# An antibody Fv against a thioredoxin-like domain

The target is a thioredoxin-like fold domain-containing protein from Emiliania huxleyi, possibly just one domain of it. The site is a mostly helical surface, bordered by strand and loop residues.

Target sequence: LDGVEVLGLYFSASWCAPCVETTPLLASAYASLRSRGKGLELLLVPQDRSEAAFDEYRGRMPWPSLTLGGQLPAALMGHYQVTSLPALVLLDKSGALI

Starting antibody Fv: VH: EVKLEESGGGLVQPGGSMKLSCVASGFTHGIYLVNWVRQSPEKGLEWVAEILTIFNVDVTYYAESVKGRFTISSDKSKRSVYLQMNNLRAEDTGIYFCSLTLGYSSYWGQGTLVTVSS VL: QAVVTQESALTTSPGETVTLTCRSSTGAVTESNLANWVQEKPDHLFTGLIGGTSNRNPGVPARFSGSLIGDKAALTITGAQTDDEAIYFCALLLGSDRVFGGGTKLTVL

Computed backbone of the complex, before any changes:
């Protein structure tokens, strides 16, 4: 996280057709922003239902991911009131919502 | 089918102002970028400005030669991108194209001519 | 000031393979420079071909491919056709600026 000025939480899943369409567009935007020296990092908050689907889908992404399952992905969904996929939540370096 | 149409070009005196429009249709994605690029015999193709849209967030960039004089903006409800050009100089003369990029695929309009001459 | 350099002109024949190159004054071209290739035909008709070094636009024939060769970005036309006669521009992201090359006029005889 060193040097990160903006953290983007990307809520997505392979079963979500709009997510699958959005992911490559986000990947190209991410590449553009990082090549220009923006201190942007993205983090997948996965909503896939199986480990196999999750592993295949995250392999299409140039950014890191949270572990599938557990309490954190669900807690983030609730905390940021994410009700539909895909969603992108941007945070500054203090963790405040932008 | 993605379609782009530029408009707003014409003849203007040095020091004057002009606003170009780019209307884009045929896509529904919330992540895309639009560039203004100009072409002249003296300089060939020259990048002018960019607006990158990620859902409700816009990020803008400008070539050094136009910073402080040009402003790129958008009206998402009209699917339009604008280039406001102020304090125009003869060197700004050229054909101005808008180019839409979806992922790594770019689409170009037919251009609008801007002539800065006294 | 960063400069992008392309061959000014190349001549090829139908069926031949031709490679156009795109060089940066600032150093080796890498994937982070997001090389972009666009074709210009008369009268200022621009068609996007390749973005992000190697990603072909929808509808662009498979004979067009993009890559990095040595320190340069490259556009390769495998099996050139007479209607490939055009001017080909590359653009690189150098710092925060997009910088176009001068274009390569490809003649197919």
């Amino acid at each position: 996280l060193d040097g990160v000025e903006v953290l983007g939480l990307y809520f997505s899943a392979s079963w979500c057709a709009p997510c699958v369409e959005t992911t490559p567009l986000l990947a190209s935007a991410y590449a553009s922003l990082r090549s220009r020296g923006k201190g942007l990092e993205l983090l997948l908050v996965p909503q896939d239902r199986s480990e196999a689907a999750f592993d295949e889908y995250r392999g299409r992404m140039p950014w890191p991911s949270l572990t599938l399952g557990g309490q954190l992905p669900a807690a983030l969904m609730g905390h940021y009131q994410v009700t539909s996929l895909p969603a992108l939540v941007l945070l500054d370096k203090s963790g405040a919502l932008i | 089918e993605v379609k782009l149409e530029e408009s707003g070009g014409g003849l203007v005196q040095p020091g004057g102002s002009m606003k170009l429009s780019c209307v884009a249709s045929g896509f529904t994605h919330g992540i895309y970028l639009v560039n203004w690029v100009r072409q002249s015999p003296e300089k060939g193709l020259e990048w002018v400005a960019e607006i990158l849209t990620i859902f409700n967030v816009d990020v803008t960039y400008y070539a050094e030669s136009v910073k402080g004089r040009f402003t790129i903006s958008s009206d998402k409800s009209k699917r339009s991108v604008y280039l406001q050009m102020n304090n125009l100089r003869a060197e700004d003369t050229g054909i101005y194209f808008c180019s839409l990029t979806l992922g790594y695929s770019s689409y170009w309009g037919q251009g609008t001519l801007v002539t800065v001459s006294s | 000031q960063a400069v992008v350099t392309q061959e000014s002109a190349l001549t090829t024949s139908p069926g031949e393979t031709v490679t156009l190159t795109c060089r940066s004054s600032t150093g080796a071209v890498t994937e982070s420079n997001l090389a972009n290739w666009v074709q210009e035909k008369p009268d200022h008709l621009f068609t996007g071909l390749i973005g992000g070094t190697s990603n072909r636009n929808p509808g662009v024939p498979a004979r067009f491919s993009g890559s990095l060769i040595g320190d340069k970005a490259a556009l390769t036309i495998t099996g050139a056709q007479t209607d490939d006669e055009a001017i080909y521009f590359c653009a690189l992201l150098l710092g925060s600026d997009r910088v176009f090359g001068g274009g390569t006029k490809l003649t197919v005889l």

Binder residues are marked HC (heavy chain) or LC (light chain) and numbered sequentially along each chain; unmarked residues belong to the target. All structures and binding outcomes here come from computation, and none has been measured. Each round mutates the reference, the best design so far, which changes only when a variant outperforms it.

## CDR-H2 and CDR-L3 along the helix

In round 1, the predicted effect of HC L52V + HC V59P on binding is neutral. The shorter HC V52 keeps target L33 but loses A29, while HC P59 rests against L33 as valine does. New contacts elsewhere, including a hydrogen bond from HC H29 to E21, bring no net advantage.

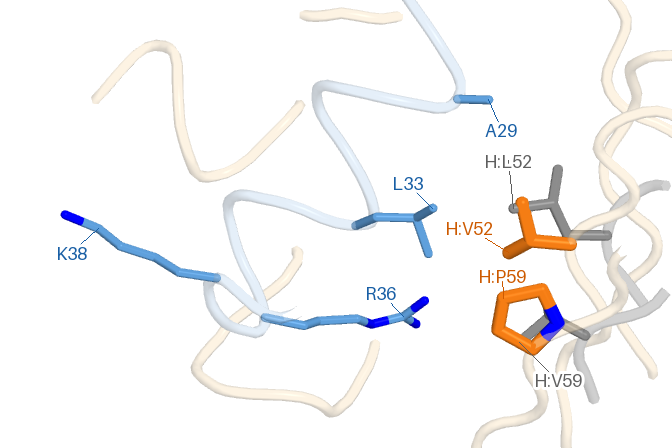
HC L52V + HC V59P beside target A29, L33, R36 and K38, with old side chains gray, new ones orange and target residues blue. In every panel, a dashed line is a polar contact in that particular model; a bond that most other predictions lack is treated as absent in the text.

Applied in round 2, LC L93E is predicted to be detrimental to binding. Leucine lies against R36, whereas glutamate forms a salt bridge with it and hydrogen bonds to S32 and S35. These bonds may not repay the cost of stripping water from a carboxylate and losing the leucine's packing.

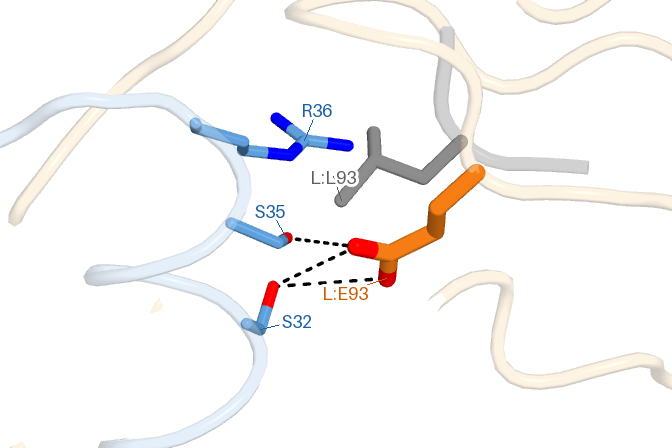
LC L93E with target S32, S35 and R36.

Given HC L52I in round 3, binding is expected to improve. Isoleucine keeps target L33 and gives up A29, which HC L33 now covers, while LC R98 gains a hydrogen bond to target S32. Altered branching at unchanged size may let neighboring side chains settle better. This variant becomes the reference.

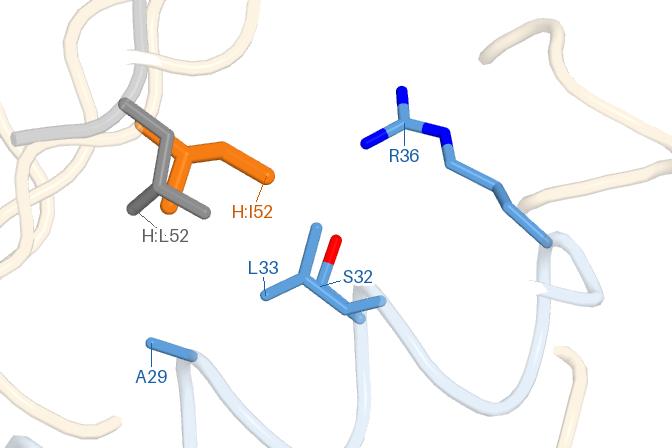
HC L52I with target A29, S32, L33 and R36.

## CDR-H1, CDR-H3 and the polar end of the helix

In round 4, the computed effect of HC I31S + LC L93W + LC G95R + LC S96G is a large reduction in binding. No reliable bound arrangement emerges, so the new contacts are unknown. Serine may forfeit the hydrophobic contact of HC I31 with L25 and L26, and added bulk and positive charge may be unwelcome near R36.

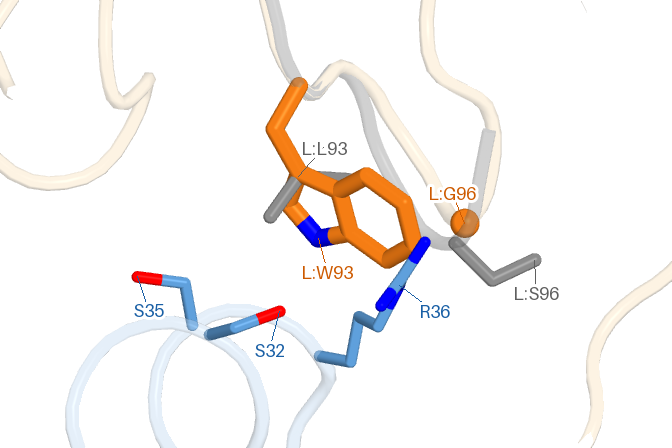
LC L93W + LC S96G, superimposed on the reference pose, with target S32, S35 and R36.

Applied in round 5, HC Y104F is predicted to be neutral for binding. Either ring lies against S28, suggesting that the hydroxyl contributes little.

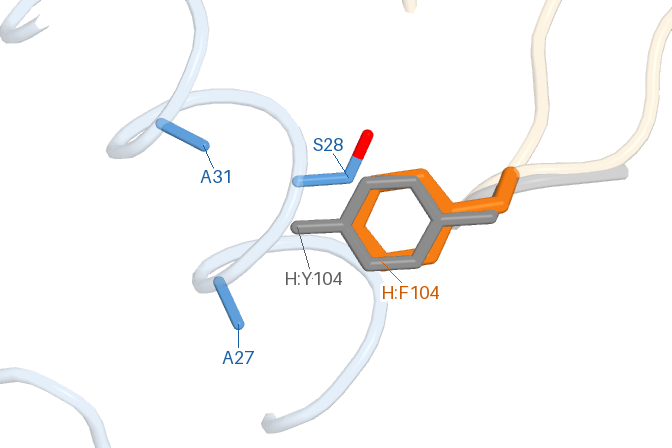
HC Y104F with target A27, S28 and A31.

Given HC I31K + HC G103S + LC S96E + LC R98S in round 6, expected binding is greatly diminished. HC K31 leaves L25 and L26 for T22, and LC S98 lacks the arginine's hydrogen bond to target S32. HC S103 adds packing and a backbone hydrogen bond with P24, while LC E96 preserves the backbone bond to R36. The losses plausibly outweigh the gains, though no single mutation can be blamed.

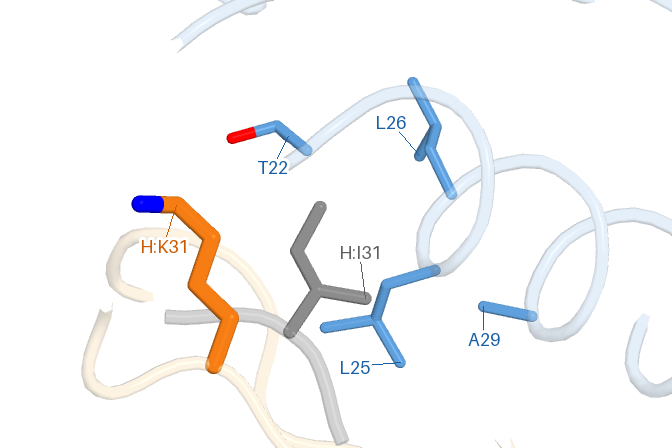
HC I31K with target T22, L25, L26 and A29.

In round 7, the modelled effect of LC L93R + LC G95E is a steep fall in binding. The new residues hydrogen-bond to target S32 and S35 respectively, but the existing bonds from LC R98 and LC S32 to those serines disappear. LC R93 also places positive charge beside R36, probably turning a packing contact into repulsion.

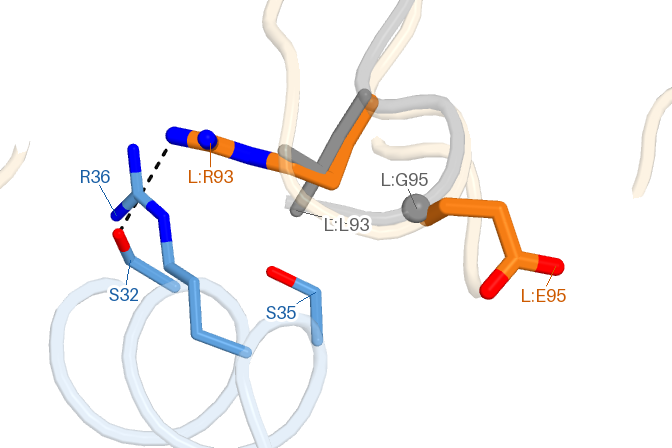
LC L93R + LC G95E with target S32, S35 and R36, the old binder superimposed on the new pose.

Applied in round 8, HC I31V + HC Y104W is predicted to benefit binding. Valine retains L25 while releasing L26, and the broader tryptophan ring covers A31 as well as S28. HC Y61 also reaches target L33. Wider nonpolar coverage may explain the gain, although neither mutation is tested alone. Both enter the reference.

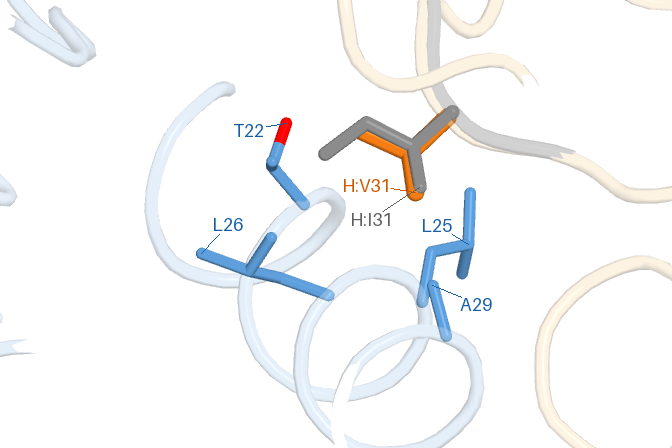
HC I31V with target T22, L25, L26 and A29.

## The middle of the helix

Given HC I52F + HC F55N + HC W104H + LC S96E in round 9, much weaker binding is expected. The variant cannot be placed on the target with confidence. Phenylalanine may crowd target L33, while asparagine and histidine offer less nonpolar surface where HC F55 meets T22 and L88 and HC W104 meets S28 and A31.

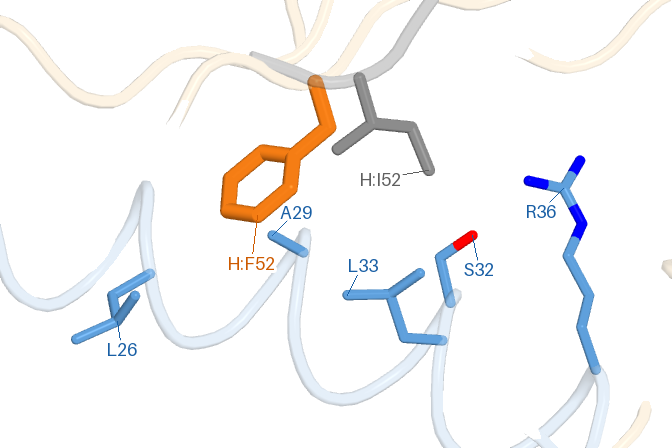
HC I52F with target L26, A29, S32, L33 and R36.

In round 10, the predicted effect of HC L33Y + LC L93F is a large loss of binding. Where leucine touches A29, tyrosine spreads over S28, A29 and S32 and adds hydrogen bonds; LC F93 stays against R36. However, LC S32 and LC R98 lose their bonds to target S35 and S32, suggesting that the extra bulk unsettles the light chain's fit.

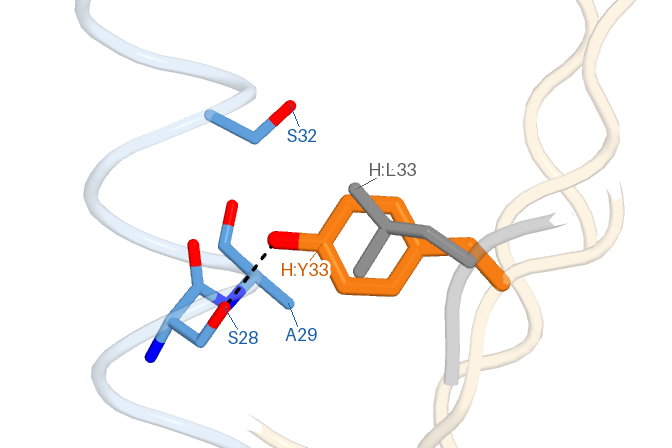
HC L33Y with target S28, A29 and S32.

Applied in round 11, LC L34W + LC G95Q is predicted to be strongly detrimental. Leucine fits against target A31 and S32, but tryptophan only grazes S32, perhaps because it is too large for the space. LC Q95, like glycine, makes little contact with S35 and R36.

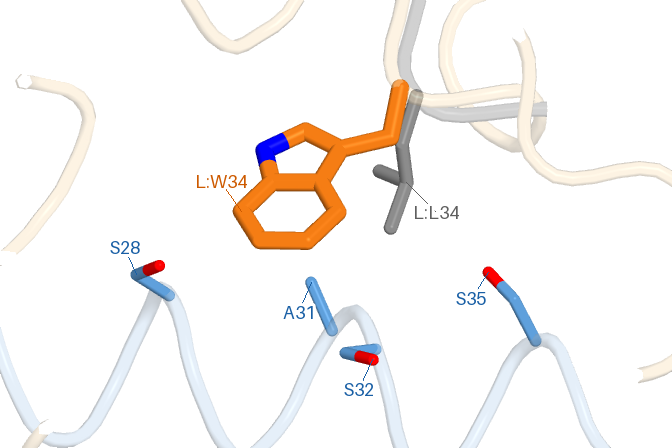
LC L34W with target S28, A31, S32 and S35.

## The helix–strand junction and its flanks

Given HC T28N + HC I54L + HC G103A + HC W104Y in round 12, expected binding is essentially unaltered. HC position 28 makes no lasting contact either way, and HC L54 exchanges L26 and A29 for L88. HC A103 trades a backbone hydrogen bond to S28 for contact with P24 and L25, while HC Y104 gains such a bond and still covers S28 and A31. These exchanges may roughly cancel.

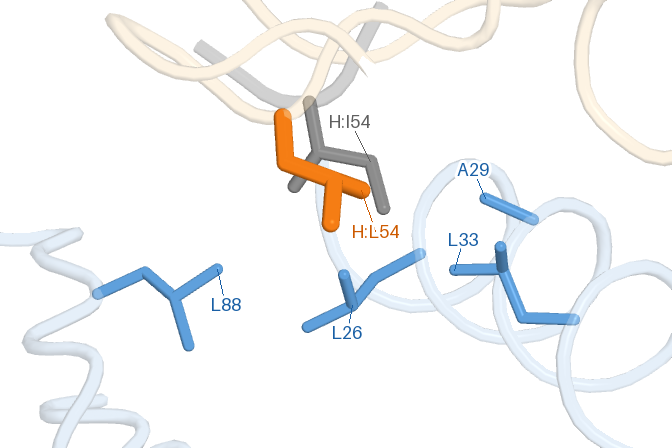
HC I54L with target L26, A29, L33 and L88.

In round 13, the computed effect of HC I54Y + HC G103A + HC W104F + LC S96D is an improvement in binding. HC Y54 leaves A29 but spans L26, L33 and L88, linking helix and strand. HC A103 meets P24, and HC F104 adds A27 and takes over the backbone bond to S28. LC D96 keeps the backbone bond to R36 and adds a salt bridge with K38. Round 12 makes similar CDR-H3 changes without benefit, which hints at the tyrosine or aspartate but isolates neither. All four mutations carry forward.

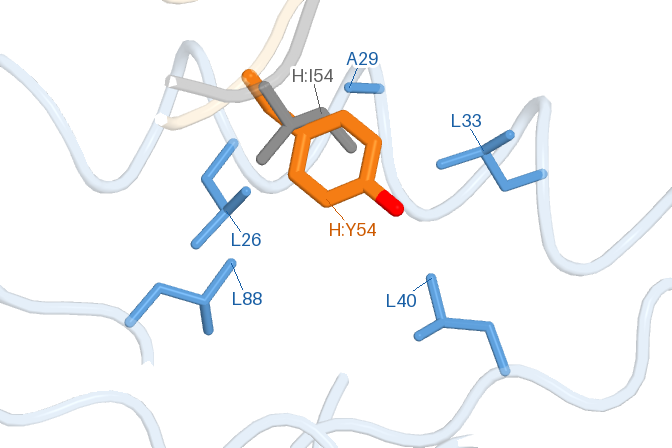
HC I54Y with target L26, A29, L33, L40 and L88.

Applied in round 14, HC L33V + LC L34M is predicted to weaken binding. HC L33 reaches S28 and A29, whereas valine only brushes A29. Methionine preserves contact with A31 and S32, so the shortened HC side chain is the likelier cause. A new hydrogen bond from HC E50 to target S32 does not compensate.

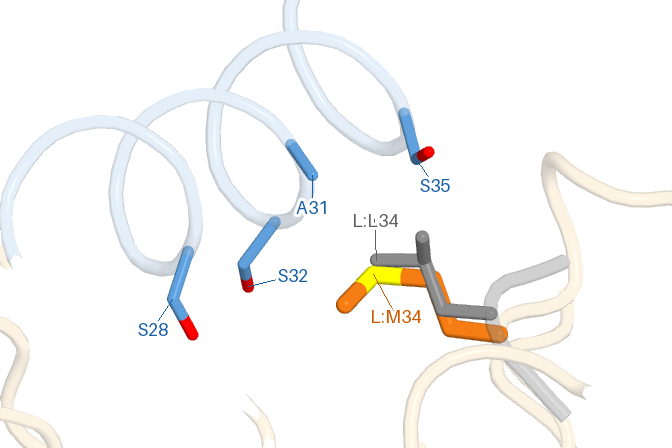
LC L34M with target S28, A31, S32 and S35.

Given HC F55T + HC A103L + LC L93T + LC D96N in round 15, binding is expected to drop sharply. The modelled complex is too uncertain to show new contacts. In the reference, HC F55 nestles among Y10, T22, L26, P86, A87 and L88, a pocket threonine is unlikely to fill. Asparagine also removes the charge paired with K38, while the other mutations may disturb packing at P24 and R36.

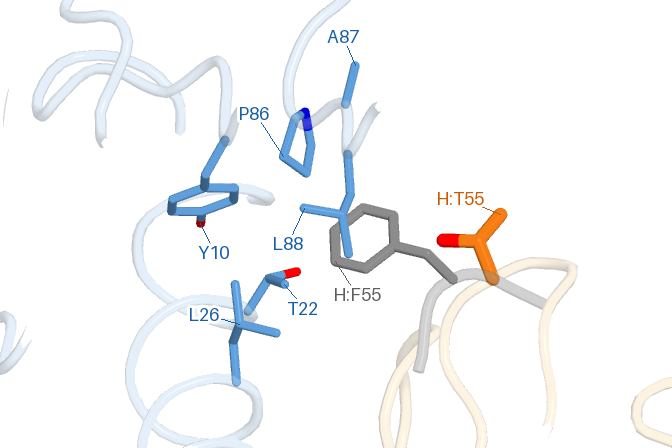
HC F55T with target Y10, T22, L26, P86, A87 and L88.

## The interface as a whole

The best design is that of round 13, predicted to bind far better than the start and modelled with a confident interface. It carries HC I31V + HC L52I + HC I54Y + HC G103A + HC Y104F + LC S96D.

Its sequence: VH: EVKLEESGGGLVQPGGSMKLSCVASGFTHGVYLVNWVRQSPEKGLEWVAEIITYFNVDVTYYAESVKGRFTISSDKSKRSVYLQMNNLRAEDTGIYFCSLTLAFSSYWGQGTLVTVSS VL: QAVVTQESALTTSPGETVTLTCRSSTGAVTESNLANWVQEKPDHLFTGLIGGTSNRNPGVPARFSGSLIGDKAALTITGAQTDDEAIYFCALLLGDDRVFGGGTKLTVL

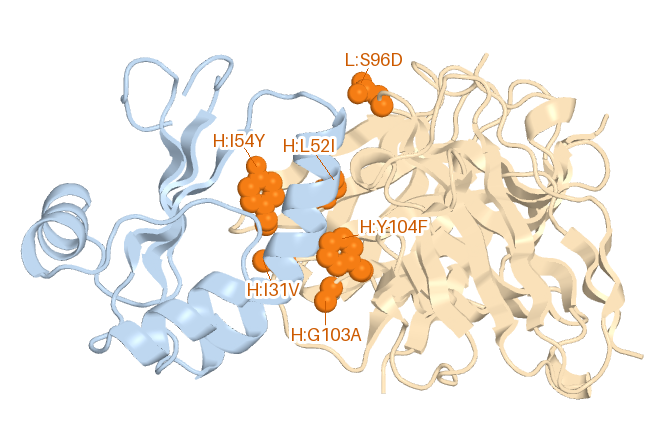
The final complex, with the target pale blue, the binder pale orange and side chains that differ from the start as orange spheres.

The predictions favor aromatic rings at HC 54 and HC 55, facing the hydrophobic patch around L26 and L88, and another at HC 104 over S28 and A31. Along the helix they favor modest aliphatic side chains: valine or isoleucine at HC 31, isoleucine at HC 52, leucine at HC 33 and LC 34, and a small residue at HC 103. At the basic end, the favored arrangement pairs HC E50 with R36 and LC D96 with K38, keeps LC L93 against R36, and preserves the hydrogen bonds of LC S32 and LC R98.

The predictions disfavor charge at LC 93, polar replacements at HC 31 or HC 55, and bulky rings at HC 33, HC 52, LC 34 or LC 93, although most of that evidence comes from combined mutations. On this surface, added hydrogen bonds appear to be a poor substitute for well-fitted nonpolar contact.